# Fitting a minibinder to a riboflavin biosynthesis protein

The surface covered by this 65-residue minibinder runs from a phenylalanine-rich helical patch to a hydrophobic pocket bordered by polar and basic loops. It belongs to a riboflavin biosynthesis protein from Gammaproteobacteria.

Target sequence: MKLIRGLINLQSQPSACVATIGNFDGVHLGHRAIVERLIKKAKQLGLPSCVLVFEPHPKEFFMGDQCPPRLSCFREKYQQLSQLGIDKLVVLQFNQALREMDAADFVNDILIEKLKIKHLVVGDDFRFGHRRQGNFQLLERMASGQYTLEPTHSILVDGERVSSTLIRQKLASGELEFAEKMLGRRYSMSGKVGYGQQLGRTLNFPTANVAIKRRRIPLSGVFLVKCRWLQEGVEQQAWGAANCGSRPTVDGNNYRLEVHLLGVSPTLYGIELSVDFLASIRAEQKFAGIDELKAQIAKDISQAKALIQKVDISR

Starting binder: MNRFYIEIMEEFGFSRRMQERYYPRFLEYLRENYSEEEIREIYRDYGAFRRALGRFLGEEYAFEV

This is the structural model for those sequences.
Amino acid sequence: MKLIRGLINLQSQPSACVATIGNFDGVHLGHRAIVERLIKKAKQLGLPSCVLVFEPHPKEFFMGDQCPPRLSCFREKYQQLSQLGIDKLVVLQFNQALREMDAADFVNDILIEKLKIKHLVVGDDFRFGHRRQGNFQLLERMASGQYTLEPTHSILVDGERVSSTLIRQKLASGELEFAEKMLGRRYSMSGKVGYGQQLGRTLNFPTANVAIKRRRIPLSGVFLVKCRWLQEGVEQQAWGAANCGSRPTVDGNNYRLEVHLLGVSPTLYGIELSVDFLASIRAEQKFAGIDELKAQIAKDISQAKALIQKVDISR
Amino acid sequence: MNRFYIEIMEEFGFSRRMQERYYPRFLEYLRENYSEEEIREIYRDYGAFRRALGRFLGEEYAFEV
């Protein structure tokens, strides 16, 4: 998959394409359905498939710390989209020029003139620019033989429409099985392992502090996790207990991902750790002292071991 | 136009033309999404006003599938 950042770099690749547009946060089953139709149409026309995304997400720009937490950081989104077989990922900066652009000008100047779209695949609920103007009907009116337009329909899981919003709600409530059904995969976060506070070592529960590449995380509490990393080019894996916690600060909340691996104590500093979330163990708790904290951590580990038996059976 | 509105829209980098274009839509958004009591509180409190305006603009620019 070729990554194209900004309109200037897009003009150096003056080929027609089949395109779709969105944030693709989490690359869930609804997103995968769109991408599958995109690739099918691109093959039929003998054209490259193209996904157009925005950075930052518009809601992140306007809402700041009040925005919904990202399901995927940009690197995770890139990897998830690349695995689907897309030819091009185009990233536009959500700058003043784009913010002041009318929906019609976006279609003419970006989609037609710069991307040279011949076919556009978007959801039937797609919106852009002006709330009432930037929609599927505007895209139909503006086509005028210049491109063709294909709608996609919502994907349902257990009668519920798959959306990034519903997935965030399910993750926030610890309903990981439902989130997995909507994503078509286990929810995962990955990042480089750094040293956090030495409290875990003092408590005899060594923890990996995973660098998160997002302002907020959609999870809170203690979870059963399965972790993967590369050691000398060989993939390793282990079960673990992860703490997704937050602490109020002057500027909002400080979010963290801390992982204790079960049955192993590898050197992980500076290594990329992939963390799959399988089951909720408990909500966040405050402790009166270190003895209560130690007792709860031991209980959490026992609960994680019990849950491993259940997860292995139902896989 | 409301003083908080002008200040926040300038901070977001919107021209006066765009501020005037969005203002009636923002007022409609408030009526559709908040009670009259909530709207009164929004007008009194800059933080509440900024959050409401940010949510409105996030919906206007949502490139979602």
């Amino acid at each position: 998959m070729k990554l194209i950042r900004g309109l200037i770099n897009l003009q150096s690749q003056p080929s027609a394409c089949v395109a779709t547009i969105g944030n693709f946060d989490g690359v869930h089953l609804g997103h995968r359905a769109i991408v599958e139709r995109l690739i099918k149409k691109a093959k039929q026309l003998g054209l490259p498939s193209c996904v157009l995304v925005f950075e930052p997400h518009p809601k992140e720009f306007f809402m700041g710390d009040q925005c919904p937490p990202r399901l995927s950081c940009f690197r995770e989104k890139y990897q998830q989209l690349s695995q689907l077989g897309i030819d091009k990922l185009v990233v536009l900066q959500f700058n003043q020029a784009l913010r002041e652009m009318d929906a019609a000008d976006f279609v003419n100047d970006i989609l037609i003139e710069k991307l040279k779209i011949k076919h556009l695949v978007v959801g039937d609920d797609f919106r852009f620019g002006h709330r009432r103007q930037g929609n599927f009907q505007l895209l139909e009116r503006m086509a005028s033989g210049q491109y063709t337009l294909e709608p996609t329909h919502s994907i349902l899981v257990d009668g519920e429409r798959v959306s990034s919003t519903l997935i965030r709600q399910k993750l926030a409530s610890g309903e990981l099985e439902f989130a997995e059904k909507m994503l078509g995969r286990r929810y995962s976060m990955s990042g480089k392992v750094g040293y956090g506070q030495q409290l875990g070592r003092t408590l005899n529960f060594p923890t990996a502090n995973v660098a998160i590449k997002r302002r907020r995380i959609p999870l809170s509490g203690v979870f059963l996790v399965k972790c993967r990393w590369l050691q000398e080019g060989v993939e390793q894996q282990a079960w673990g207990a992860a703490n997704c916690g937050s602490r109020p600060t002057v500027d909002g909340n400080n979010y963290r991902l801390e992982v204790h691996l079960l049955g192993v104590s590898p050197t992980l500093y500076g290594i990329e750790l992939s963390v799959d979330f399988l089951a909720s163990i408990r909500a966040e708790q405050k402790f009166a002292g270190i003895d209560e904290l130690k007792a709860q951590i031991a209980k959490d580990i026992s609960q994680a071991k019990a849950l491993i038996q259940k997860v292995d059976i139902s896989r | 136009m409301n003083r908080f509105y002008i200040e926040i829209m300038e901070e977001f980098g919107f021209s006066r033309r765009m501020q005037e274009r969005y203002y009636p839509r923002f007022l409609e958004y408030l009526r559709e999404n908040y009670s009259e009591e909530e709207i009164r509180e929004i007008y009194r409190d800059y933080g509440a006003f900024r959050r409401a305006l940010g949510r409105f603009l996030g919906e206007e620019y949502a490139f979602e599938v």

All structures and changes in binding described here are computed, not measured.

Initially, binder F12, F14, L57 and Y61 gather around target F62 on the helical patch, while F63 in the binder's tail occupies the pocket. Each mutant is made from, and compared with, the parent: the best design so far.

## The pocket and the helical patch

With Y22H+F63L, predicted affinity rises sharply. Binder F63 lay against target F54, P58, F126 and F128; leucine keeps F54 and F126 and reaches I21 and G22. Binder H22 grazes target G129, where tyrosine had no steady partner. Neither edit can be credited alone, and both enter the new parent.

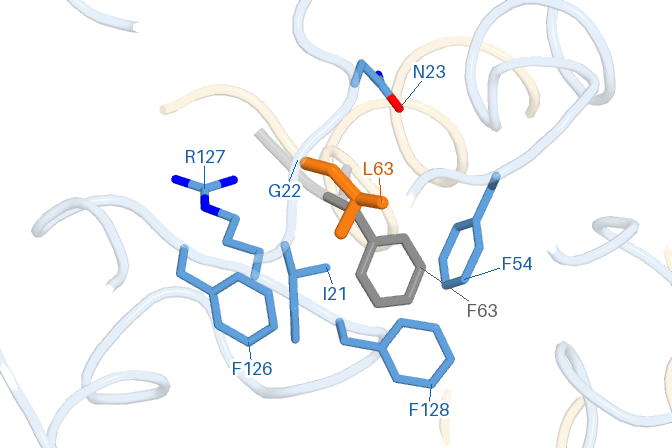
Binder edit F63L, with the old side chain gray, the new one orange, and target residues including I21, G22, F54 and F126 blue. These views use one predicted model apiece and draw its polar contacts as dashes; the text goes by what most predictions agree on, which may be fewer bonds.

The mutant E32Y+R51K+G58S+E59M is predicted to bind worse and is dropped. Binder Y32 gives up the glutamate's salt bridge to target R132, a plausible cost beside a basic loop. Little else changes: binder K51 still meets target Q66, binder S58 rests against target K59, and binder M59 only brushes target R127.

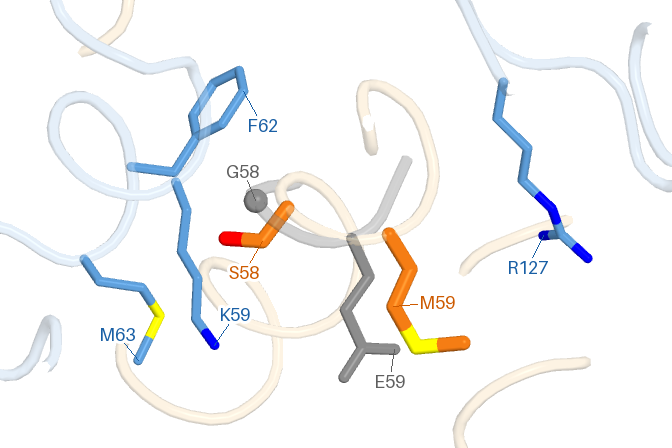
Binder edits G58S+E59M with target K59, F62, M63 and R127.

F12H+R17M+R21V+E60A is computed to be highly unfavorable, so the parent stays. The edits alter binder F12, which covers target F61 and F62, and remove binder R21's salt bridge to target D102. Either could matter, but the mutant cannot be placed reliably, leaving its contacts unknown.

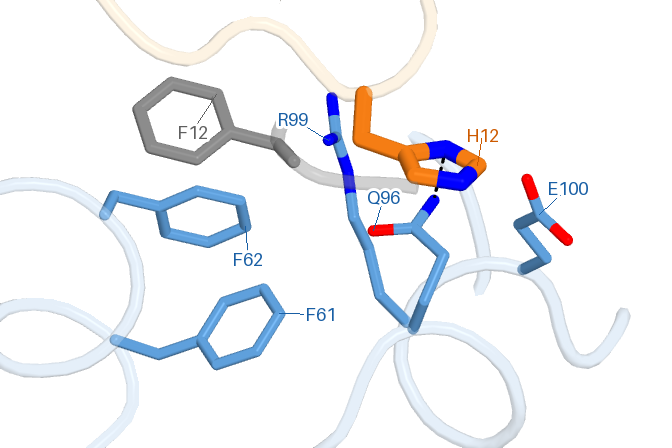
Binder edit F12H with target F61, F62 and R99.

R3E+L63F leaves predicted affinity about level and is not kept. Binder position 3 has no lasting contact in either form. The restored phenylalanine retains leucine's partners and adds target F128, suggesting that the pocket accepts either hydrophobic side chain in this parent.

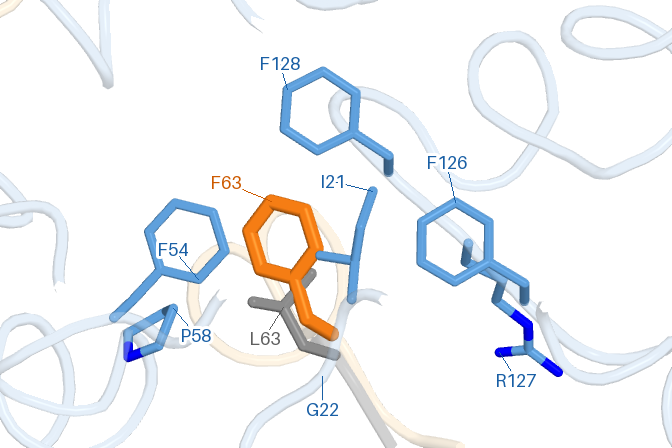
Binder edit L63F with target I21, F54, F126 and F128.

## The tail and the end of helix 4

On making H22Y+V65D, the modelled interface improves. Binder V65 touched target H31 and I34; aspartate instead lies along target S163, S164 and T165, hydrogen-bonding to T165 while its backbone bonds to target H28, D125 and S164. A carboxylate suits the hydroxyls and exposed amides at the start of a helix, which may explain the gain, although binder Y22 also picks up target H130. Both edits are carried forward.

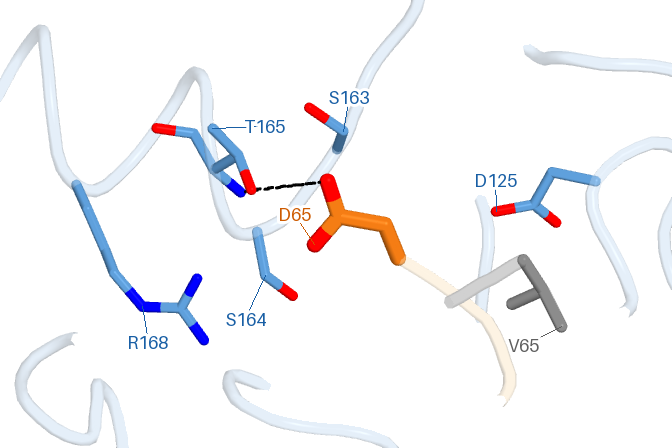
Binder edit V65D with target D125, S163, S164 and T165, the old binder superimposed on the new pose.

Y61Q+L63W is expected to hurt badly and is discarded. Binder Q61 preserves tyrosine's hydrogen bond to the target R99 backbone but loses target P58. Binder W63 extends to target L98 and F106, giving up leucine's backbone bond with target R127. The missing ring, the added bulk, or both may be responsible.

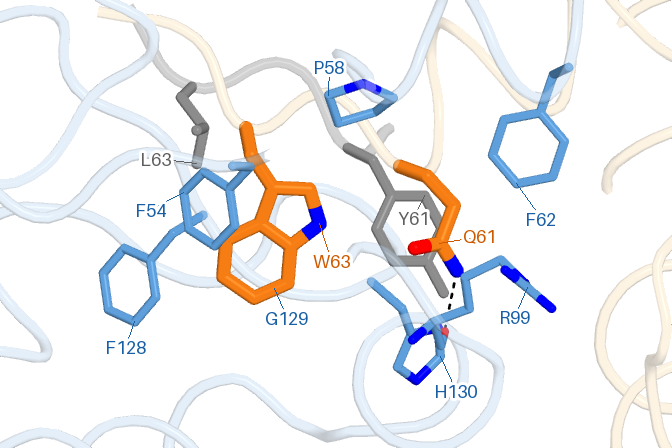
Binder edits Y61Q+L63W with target F54, P58, F62 and F128.

With E59R+L63F, predicted affinity falls steeply, and the parent stands. Binder E59 formed salt bridges with target K59 and R132; arginine instead brings positive charge close to R132, as binder R25 now does too. Binder F63 adds pocket contacts. Repulsion is therefore a reasonable suspect, though phenylalanine may also fit the rearranged tail differently.

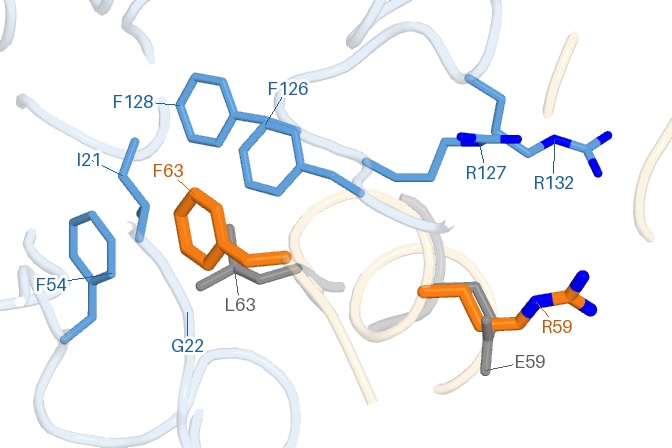
Binder edits E59R+L63F with target F54, F126, F128 and R132.

R25Q+Y61K is predicted to bind far worse and is set aside. No dependable bound arrangement emerges. In the parent, binder R25 sits against the like charge of target R131, while binder Y61 nestles among target P58, F62 and F94. Putting a charged lysine in that hydrophobic setting seems the likelier problem.

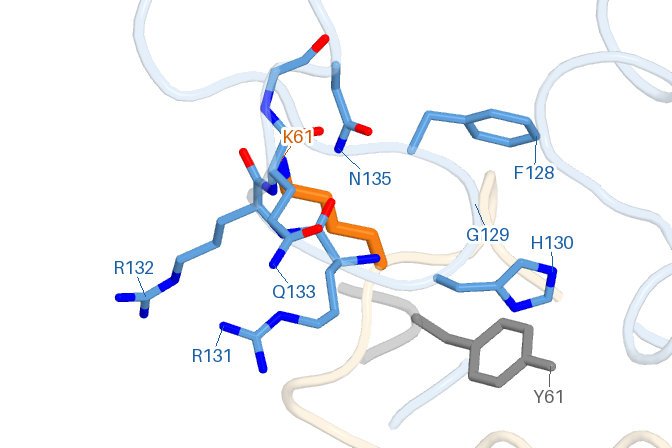
Binder edit Y61K, overlaid on the parent's pose, with target F128, G129, H130 and R131.

Under E59Y+E60D+Y61A+L63R, the modelled interface deteriorates severely, and the parent is retained. The binder's position is again uncertain. The edits remove binder E59's charge and Y61's ring and replace its pocket leucine with arginine, so several causes are possible.

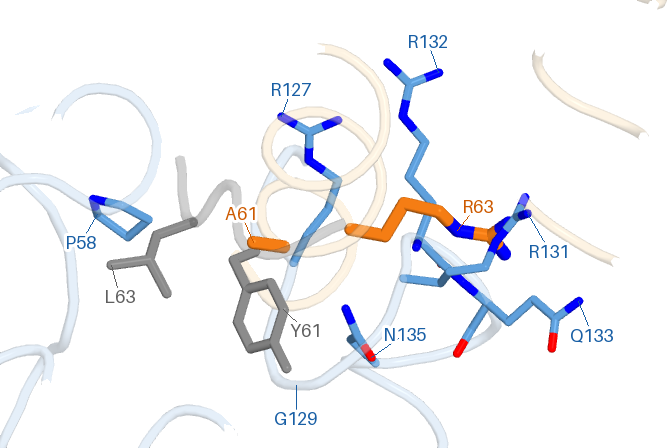
Binder edits Y61A+L63R, overlaid on the parent's pose, with target P58, R127, G129 and R131.

M18R+R51Y+Y61F+E64K is computed to be unfavorable and goes no further. Binder R18 and Y51 gain contacts, and F61 keeps aromatic packing but loses the hydrogen bond to target R99. Binder K64 abandons glutamate's hydrogen bonds to target N23, F24 and H31 and approaches the positive target R161. This charge reversal may outweigh the additions.

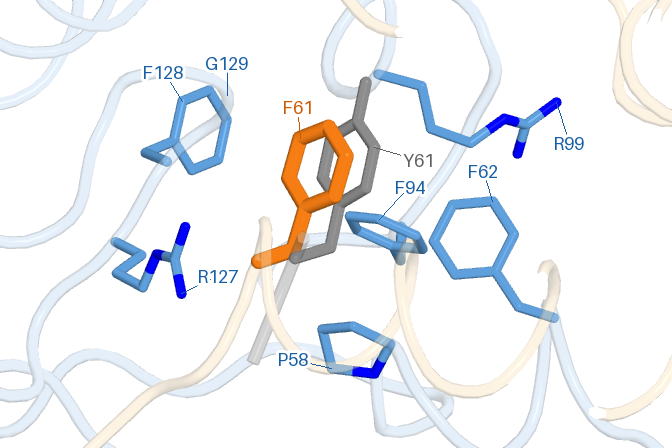
Binder edit Y61F with target P58, F62, F94 and R99.

For E64D+D65V, predicted affinity falls a long way, so neither edit is adopted. Binder V65 returns to target H31 and I34, forfeiting the hydrogen bonds around target T165. Binder D64 makes only glancing contacts, and binder L63 loses its backbone bond with target R127. Binder D65 may thus help position the whole tail.

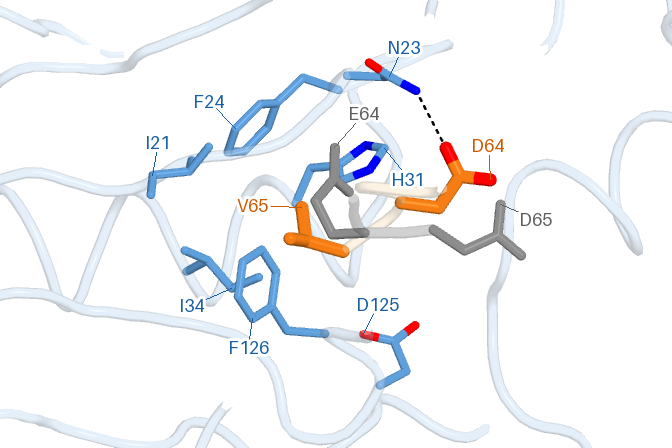
Binder edits E64D+D65V with target N23, F24, H31 and I34, the old binder superimposed on the new pose.

## The basic rim and neighboring contacts

R25D+A62E is expected to hurt greatly, leaving the parent in place. Binder D25 relieves the like-charge approach to target R131, and binder E62 forms a salt bridge with target K59, so the local contacts do not explain the result. Losses elsewhere may: binder E59, M18 and Y61 lose their bridge or packing with target K59, E100 and R99, respectively.

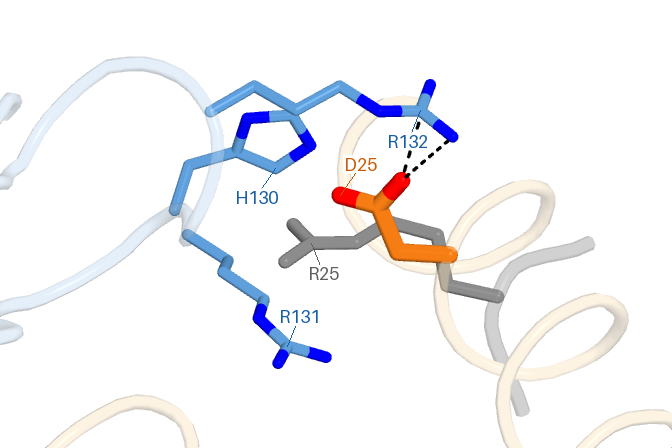
Binder edit R25D with target H130, R131 and R132.

E59K+E64D is predicted to bind about as well as the parent, which remains. Binder position 59 loses its salt bridges, suggesting they are dispensable; unlike the earlier arginine, lysine makes no close approach to target R132. Binder D64 keeps the hydrogen bonds to target N23, F24 and H31. This points to valine as the likelier liability in E64D+D65V.

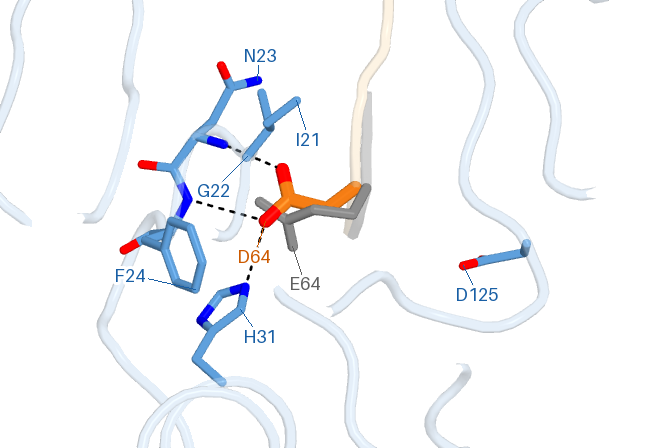
Binder edit E64D with target G22, N23, F24 and H31.

Y22H+R25S+E28D+E64D is computed to be favorable and becomes the parent. Binder S25 removes a positive charge beside target R131, and binder D28 forms a salt bridge to target R132 that glutamate lacked. Binder position 22 shifts from target H130 to G129, while binder D64 preserves glutamate's hydrogen bonds. Better charge matching is a plausible reason, though no edit is isolated.

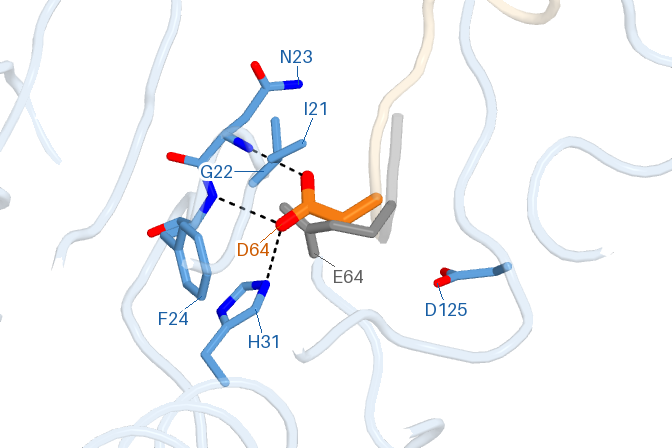
Binder edit E64D with target I21, N23, F24, H31 and D125.

With F12I+L57F, the modelled interface deteriorates markedly, and the edits are dropped. Binder F12 spanned target F61 and F62, whereas isoleucine reaches only F61. Binder F57 still meets target F62, and farther away binder E59 loses its salt bridge. Reduced aromatic coverage or extra bulk may unsettle the patch.

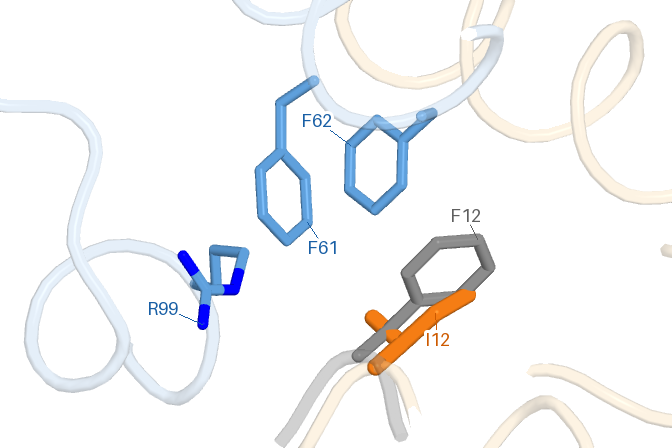
Binder edit F12I with target F61, F62 and R99.

## The whole interface

The best design overall is the Y22H+R25S+E28D+E64D mutant. It differs from the start by Y22H+R25S+E28D+F63L+E64D+D65 in place of valine, and is predicted to bind far better, with a confidently modelled interface.

Final binder: MNRFYIEIMEEFGFSRRMQERHYPSFLDYLRENYSEEEIREIYRDYGAFRRALGRFLGEEYALDD

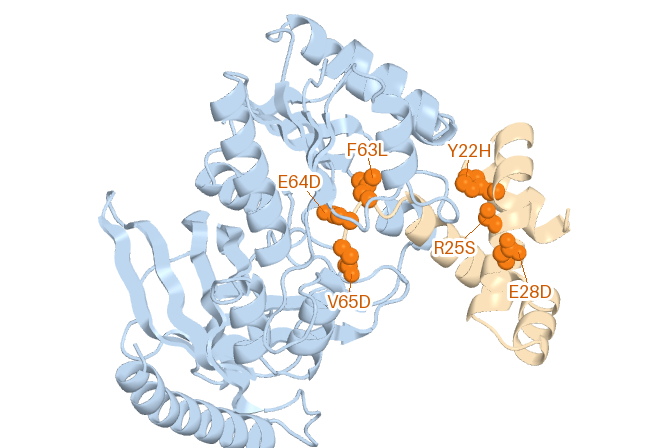
The final complex, with the target pale blue, the binder pale orange, and side chains that differ from the start as orange spheres.

The predictions favor a hydrophobic core with polar edges. Binder F12, F14, L57 and an aromatic residue at 61, preferably tyrosine, cover the patch around target F62. Leucine at binder 63 suits the pocket, with phenylalanine tolerated in one setting. The tail is best served by either acid at 64, facing the target N23 and F24 backbone, and aspartate at 65, beside target T165. On binder helix 2, acids at 28 and 32 and a small neutral residue at 25 complement target R131 and R132.

Because edits came in groups, the warnings are inferences. The predictions argue against removing the binder's rings at 12 or 61, and against tryptophan or arginine at 63, arginine at 59, lysine at 64 and valine at 65. Nor do they reward acid everywhere: R25D+A62E looks complementary to the basic rim, yet is predicted to bind far worse.